Interviewer: What is the starting design, and how does it sit on its target, the ATP synthase epsilon chain of Aquifex aeolicus?

Target: MIQVEIVSPQGMVYSGEVESVNVPTVEGEVGILENHMYLMTLLKPGLVYFNGDDKNGIAVTYGVLDVTPQKVLILAEEAYEVGKLPPASKLKEEFEEAVKKMATAQTMEELKEWEKEAEKARTLLELVEKYR

Starting minibinder: SAPKMSEPAYQELREMLERLIASALVKLREVAELEIIVARGGEDGEAAARRIEELKNQMMEDAARFVNRVREFEEEARQ

This is the structural model for those sequences.
């Protein structure tokens, strides 16, 4: 068993022991079991799921993954139990707003920030539609 | 459980995490460059390995501080 904590600015979202956890990262999806080597990397928007159950889990956005042999720490800007995701209508609005902002971006930095917002909203919307 | 944090507390944590993520990106890029030097070996490789451990420890400390700050605000919100 490995201890998993998922924390966001809104609070502790998950704390428990599991046999395995899968995490969406910039390097791809990473599967973690106990005694995994040390790993620190960045999250991409997607689903954190446990024990191979990719029908349930915690939706995360951008953040950090910190793995030790005994503990997995996930820090996410936003994290939601699948049943508590924002409404699809709100996520669609956020996606459309991000796309509009990309079209009027004045710097490369602004463009990249709105691209991140668009990717986040699109991914969460896909999860909402998949897991209703 | 979802905390009932004040708006200032939430904004502090959000900004703290944004800075933590930006810092981690920079440190992870440095780690990747240093691993090339480690592979060359010698005194430079040994120094690069020590620097990698320092960067990893710094990132772990930053993460712990964020978690601790969240727990502090959650405790305050329960009052």
């Amino acid at each position: 068993m490995i201890q998993v904590e998922i924390v966001s600015p809104q609070g502790m979202v998950y704390s428990g022991e599991v046999e395995s956890v899968n995490v969406p990262t910039v390097e791809g999806e990473v599967g973690i079991l106990e005694n995994h080597m040390y790993l620190m990397t960045l999250l991409k928007p997607g689903l954190v799921y446990f024990n191979g159950d990719d029908k349930n889990g915690i939706a995360v956005t951008y953040g950090v993954l910190d793995v030790t042999p005994q503990k997995v720490l996930i820090l996410a800007e936003e994290a939601y139990e699948v049943g508590k995701l924002p409404p699809a209508s709100k996520l669609k609005e956020e996606f459309e707003e991000a796309v509009k902002k990309m079209a009027t971006a004045q710097t490369m930095e602004e463009l990249k920030e709105w691209e991140k917002e668009a990717e986040k909203a699109r991914t969460l919307l896909e999860l909402v539609e998949k897991y209703r | 459980s979802a905390p009932k944090m004040s708006e200032p507390a939430y904004q502090e944590l959000r900004e703290m995490l944004e800075r933590l993520i930006a810092s981690a990106l920079v440190k992870l890029r440095e780690v990747a460059e240093l691993e090339i030097i480690v592979a060359r070996g010698g005194e430079d490789g040994e120094a690069a390995a020590r620097r990698i451990e320092e960067l990893k420890n710094q990132m772990m400390e930053d993460a712990a501080r964020f978690v601790n700050r969240v727990r502090e605000f959650e405790e305050e919100a329960r009052q």

Designer: Two binder helices lie across the target's strands and its loop at Pro9 and Gln10, covering hydrophobic target residues such as Met40, Leu42 and Leu75. All structures and binding effects described here are computed, not measured.

Interviewer: What does alanine 63 to asparagine do, in the binder's second helix?

Designer: It is predicted to be harmless, with no gain, so the start remains the incumbent, our best so far. Alanine grazes target Asp66, Leu73 and Leu75, while asparagine rests against Leu75 with the binder in a different pose.

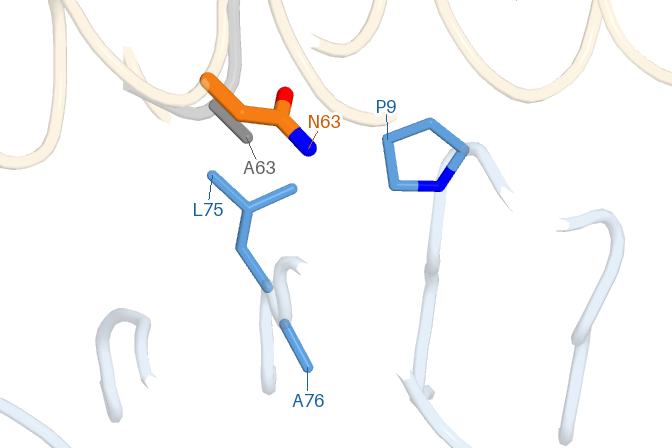
Alanine 63 to asparagine near target Pro9, Leu75 and Ala76, with the old binder overlaid on the new pose, the old side chain gray, the new orange and target residues blue. In every panel, a dashed line is a polar contact in that particular model; the text follows the consensus of the predictions, so the two can differ.

Interviewer: And proline 3 to tyrosine, in the opening loop?

Designer: Computed binding goes down. Proline lies against target Gln10 and Gly11, but the variant cannot be placed reliably. The loop may accommodate an aromatic ring poorly.

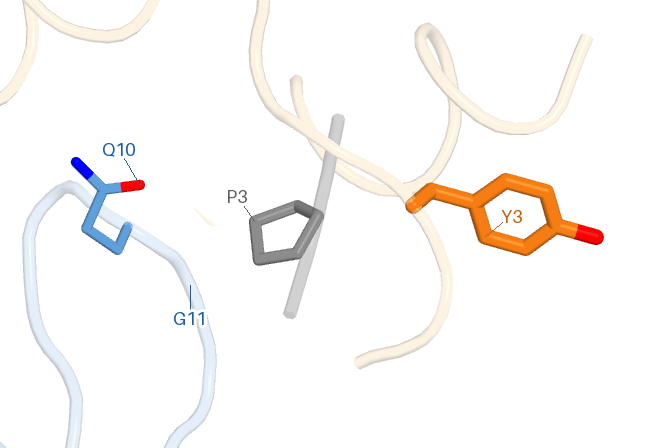
Proline 3 to tyrosine, with target Gln10 and Gly11.

Interviewer: What about leucine 17 to phenylalanine with leucine 28 to tryptophan, in the first helix?

Designer: The pair is predicted to be very harmful. Binder Leu17 fits against target Pro9, Leu75, Ala76 and Glu77, and binder Leu28 against target Met40, Thr41 and Leu42. The variant has no dependable pose. Larger rings may crowd these sites, though either mutation could be responsible.

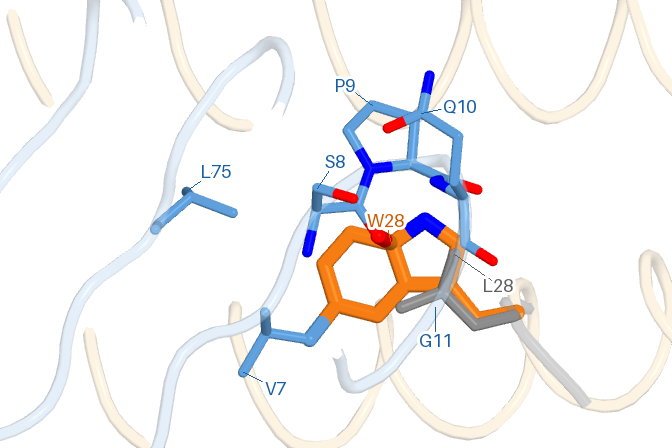
Leucine 28 to tryptophan, old binder overlaid on the new pose, with target Val7 through Gly11 and Leu75.

Interviewer: Alanine 2 to proline in the loop, with methionine 60 to arginine in the second helix?

Designer: Computed binding goes up sharply, making this the incumbent. Position 2 has no consistent target contact either way. Methionine only brushes target Met40, Asp66 and Thr68, whereas positively charged arginine forms a salt bridge with Asp66. That is the likelier cause, although the mutations come together.

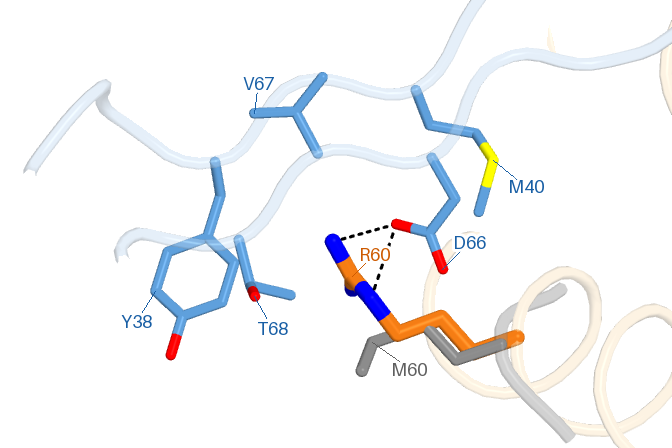
Methionine 60 to arginine, with target Met40, Asp66 and Thr68.

Interviewer: Proline 3 to leucine, plus methionine 59 to isoleucine in the second helix?

Designer: This variant is slightly inferior by the score. Position 3 still skims target Gln10, and position 59 still meets target Met40. Binder Lys56 gains contact with Met40, while binder Tyr10 and Leu20 lose target Gln10 and Val64, respectively. These shifts offer no clear explanation.

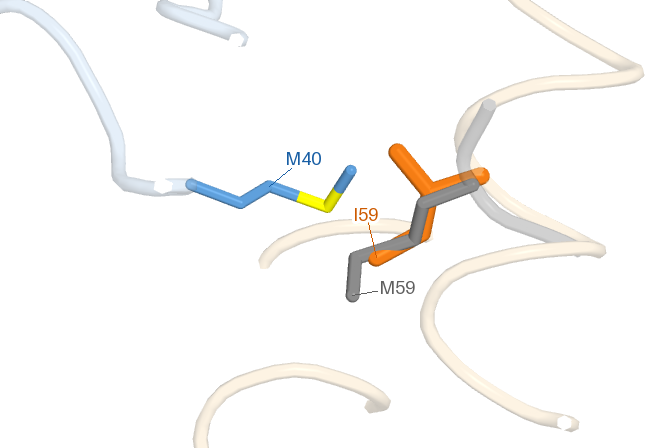
Methionine 59 to isoleucine, with target Met40.

Interviewer: How about methionine 5 to leucine in the loop, with glutamate 18 to alanine and leucine 25 to alanine in the first helix?

Designer: The predicted effect is strongly positive, and all three carry forward. Binder Leu5 keeps the contact with target Gln10, while Ala25 gives up most of the contact with target Leu42. Ala18 removes a negative charge beside target Glu77, and binder Arg60 settles against target Met40 and Thr68. Relief of charge repulsion is a plausible reason, but no variant isolates it.

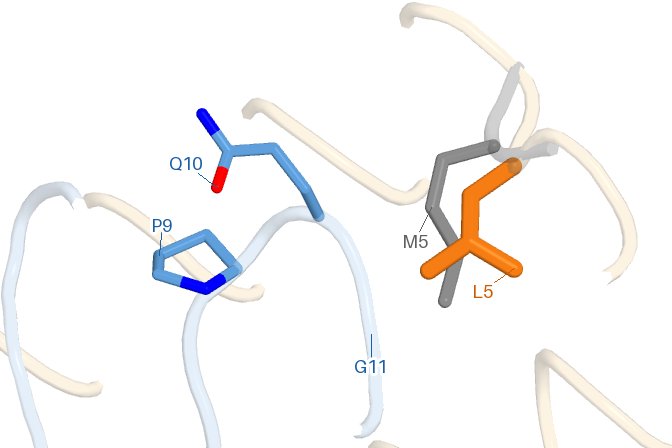
Methionine 5 to leucine, with target Pro9, Gln10 and Gly11.

Interviewer: Leucine 13 to phenylalanine in the first helix, with arginine 60 to methionine?

Designer: Together they are predicted to impair binding. Either residue at 13 touches target Pro9. Binder Met60 lies against target Tyr38, giving up Met40, Thr68 and the Asp66 salt bridge, which may contribute to the decline.

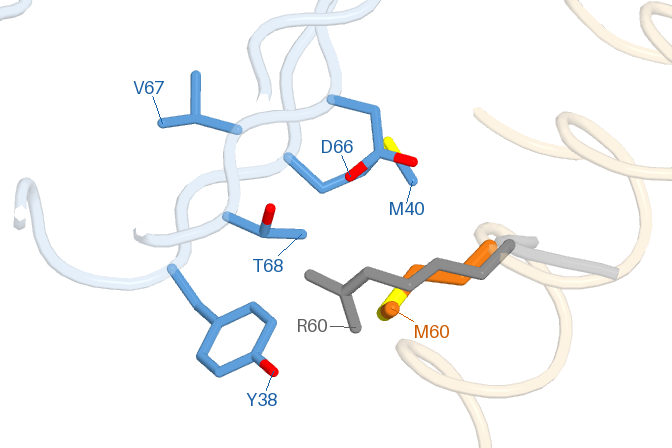
Arginine 60 to methionine, with target Tyr38, Met40 and Asp66.

Interviewer: Arginine 71 to asparagine, in the second helix?

Designer: Computed binding holds level, and the incumbent stays. Arginine pairs with target Glu5 but also sits near positively charged target Lys71, while asparagine merely grazes target Met12. Losing both attraction and repulsion may balance out.

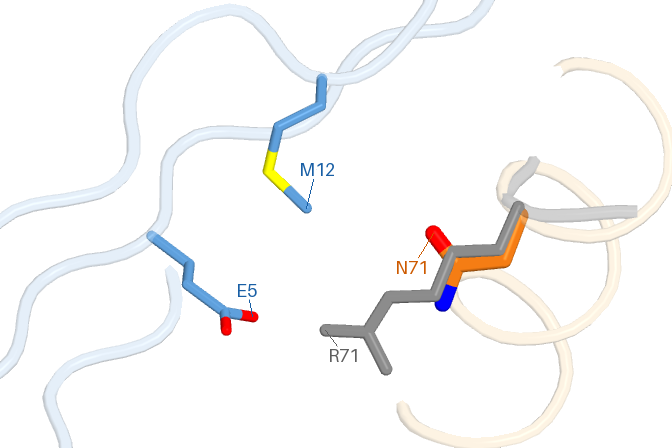
Arginine 71 to asparagine, with target Glu5 and Met12.

Interviewer: Across both helices, what of tyrosine 10 to glutamine, arginine 60 to phenylalanine and phenylalanine 66 to valine?

Designer: The predicted effect is neutral, so none is kept. The new glutamine retains target Pro9 and Gln10. Binder Phe60 trades the salt bridge for packing against target Tyr38, Met40 and Asp66. The smaller Val66 keeps target Leu75 but loses Val7, Ser8 and Pro9. Binder Ala63 and Val67 close onto Leu75 as binder Leu20 leaves it, so repacking may compensate.

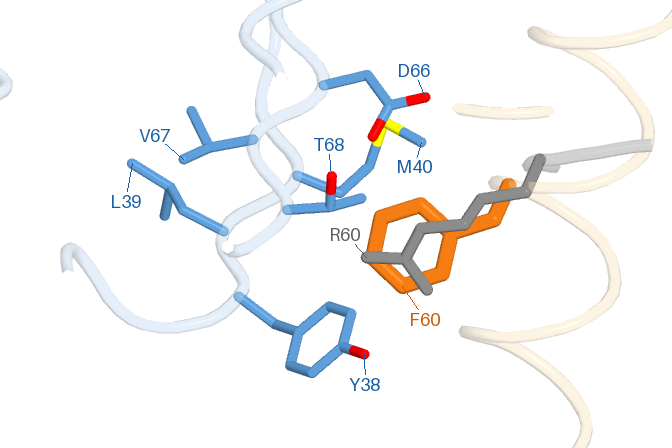
Arginine 60 to phenylalanine, with target Tyr38, Met40 and Asp66.

Interviewer: Arginine 14 to aspartate, in the first helix?

Designer: It ties by the score, leaving the incumbent in place. Both side chains touch uncharged target Pro9, suggesting that charge matters little here.

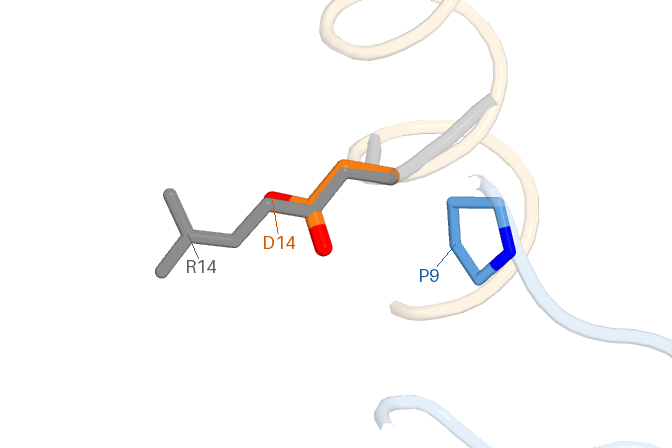
Arginine 14 to aspartate, with target Pro9.

Interviewer: Leucine 17 to serine with arginine 60 to asparagine?

Designer: The combination is predicted to be harmless, though it is not adopted. Serine scarcely reaches target Pro9, Leu75 and Glu77, and asparagine loses the bridge to target Asp66. Meanwhile binder Pro2, Ile21 and Ala25 gain target Met12, Leu75 and Leu42, respectively. That may offset the losses, but the contacts do not fully explain such tolerance.

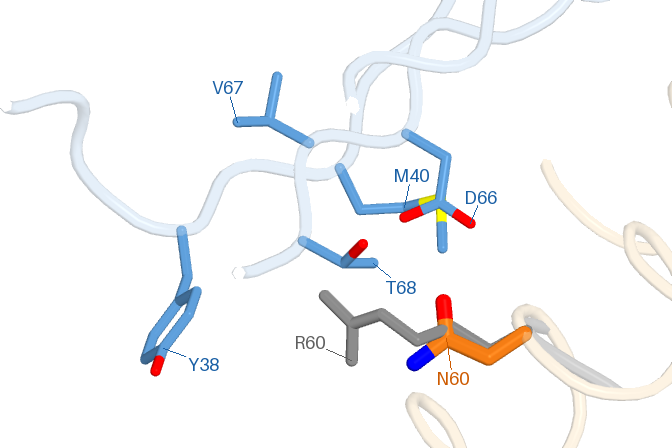
Arginine 60 to asparagine, with target Met40, Asp66 and Thr68.

Interviewer: What does methionine 59 to isoleucine do alone?

Designer: It is predicted to be slightly helpful and joins the incumbent. The branched side chain stays on target Met40, which binder Lys56 now also reaches, while binder Leu20 and Arg60 lose target Val64 and Thr68, respectively. The fit around Met40 may be better. The earlier dip could therefore reflect leucine at position 3, or the different background.

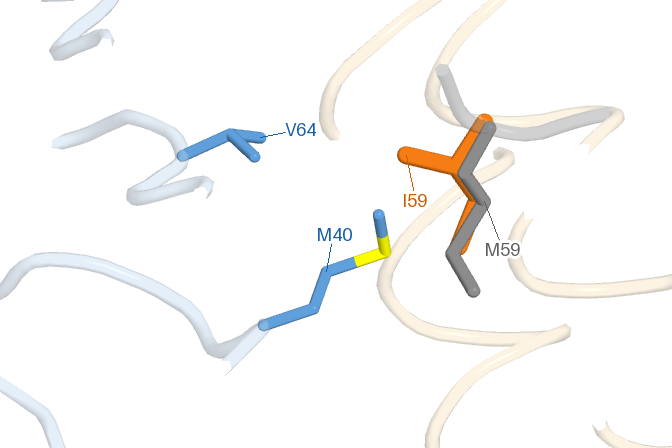
Methionine 59 to isoleucine, with target Met40 and Val64.

Interviewer: Arginine 60 to tryptophan with glutamate 74 to asparagine, both in the second helix?

Designer: Computed binding goes down steeply. Tryptophan makes only glancing contact with target Met40 and Asp66, without a salt bridge. The shorter asparagine loses glutamate's hydrogen bond to the backbone of target Met12. Binder Tyr10, Leu28 and Phe66 also shed contacts. Losing both polar links may loosen the interface, though their shares cannot be separated.

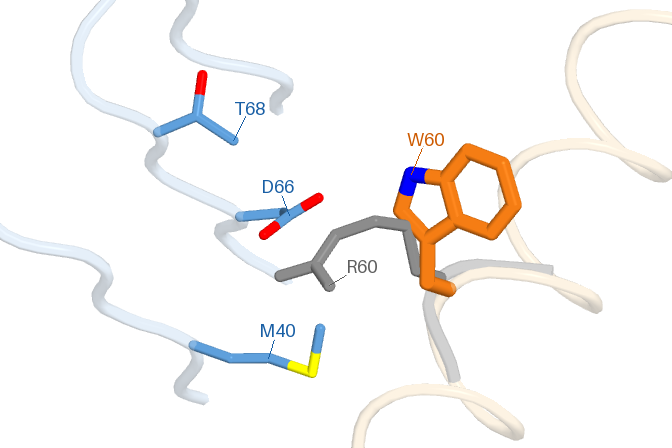
Arginine 60 to tryptophan, with target Met40, Asp66 and Thr68.

Interviewer: And isoleucine 59 to serine?

Designer: The predicted effect is negative. Serine still touches target Met40, but binder Lys56 and Arg60 come off it, the arginine leaning onto target Asp66 and Thr68. A small polar side chain probably covers that hydrophobic methionine less well.

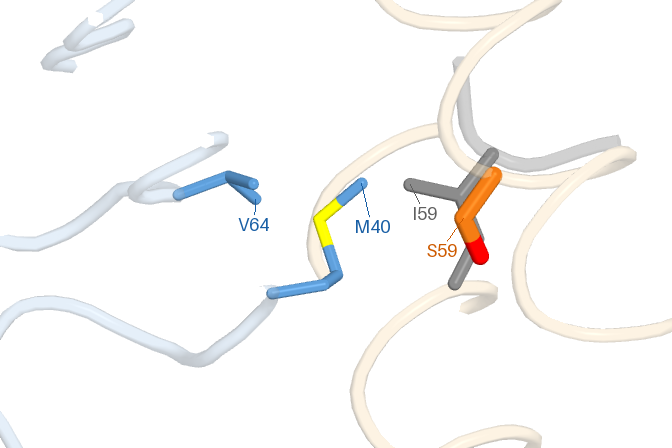
Isoleucine 59 to serine, with target Met40 and Val64.

Interviewer: Which design comes out best overall?

Designer: The incumbent carrying Pro2, Leu5, Ala18, Ala25, Ile59 and Arg60 is far superior to the start by the score, with a confidently predicted interface.

Its sequence: SPPKLSEPAYQELREMLARLIASAAVKLREVAELEIIVARGGEDGEAAARRIEELKNQIREDAARFVNRVREFEEEARQ

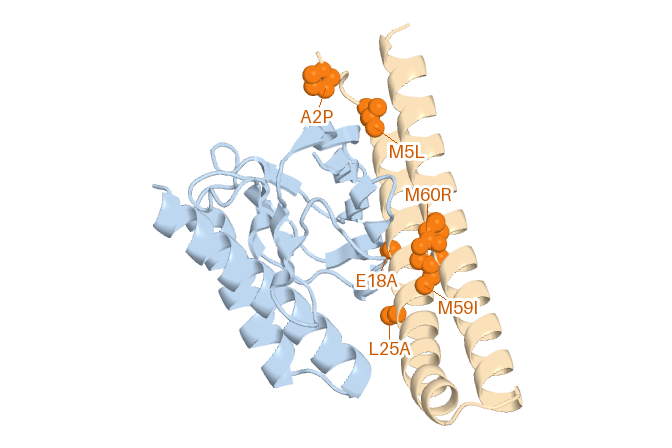
The final complex, with the target pale blue, the binder pale orange and side chains that differ from the start as orange spheres.

Interviewer: So what does this target want from a binder?

Designer: The predictions favor hydrophobic cover in two places: binder Leu28 and Ile59 around target Met40, and binder Leu13, Leu17, Leu20, Phe66 and Val70 across target Val7, Pro9 and Leu75. Positions 17 and 66 can shrink in some combinations. The best design also has arginine at 60 facing target Asp66, an uncharged residue at 18 beside target Glu77, and glutamate at 74 reaching the backbone of target Met12. Support for those three comes from combined mutations, and variants with phenylalanine or asparagine at 60 hold level without the salt bridge.

The predictions argue against tyrosine at 3, serine at 59, and aromatic rings at 17 and 28 together. They also disfavor methionine at 60 in the combinations seen, and especially tryptophan at 60 paired with asparagine at 74.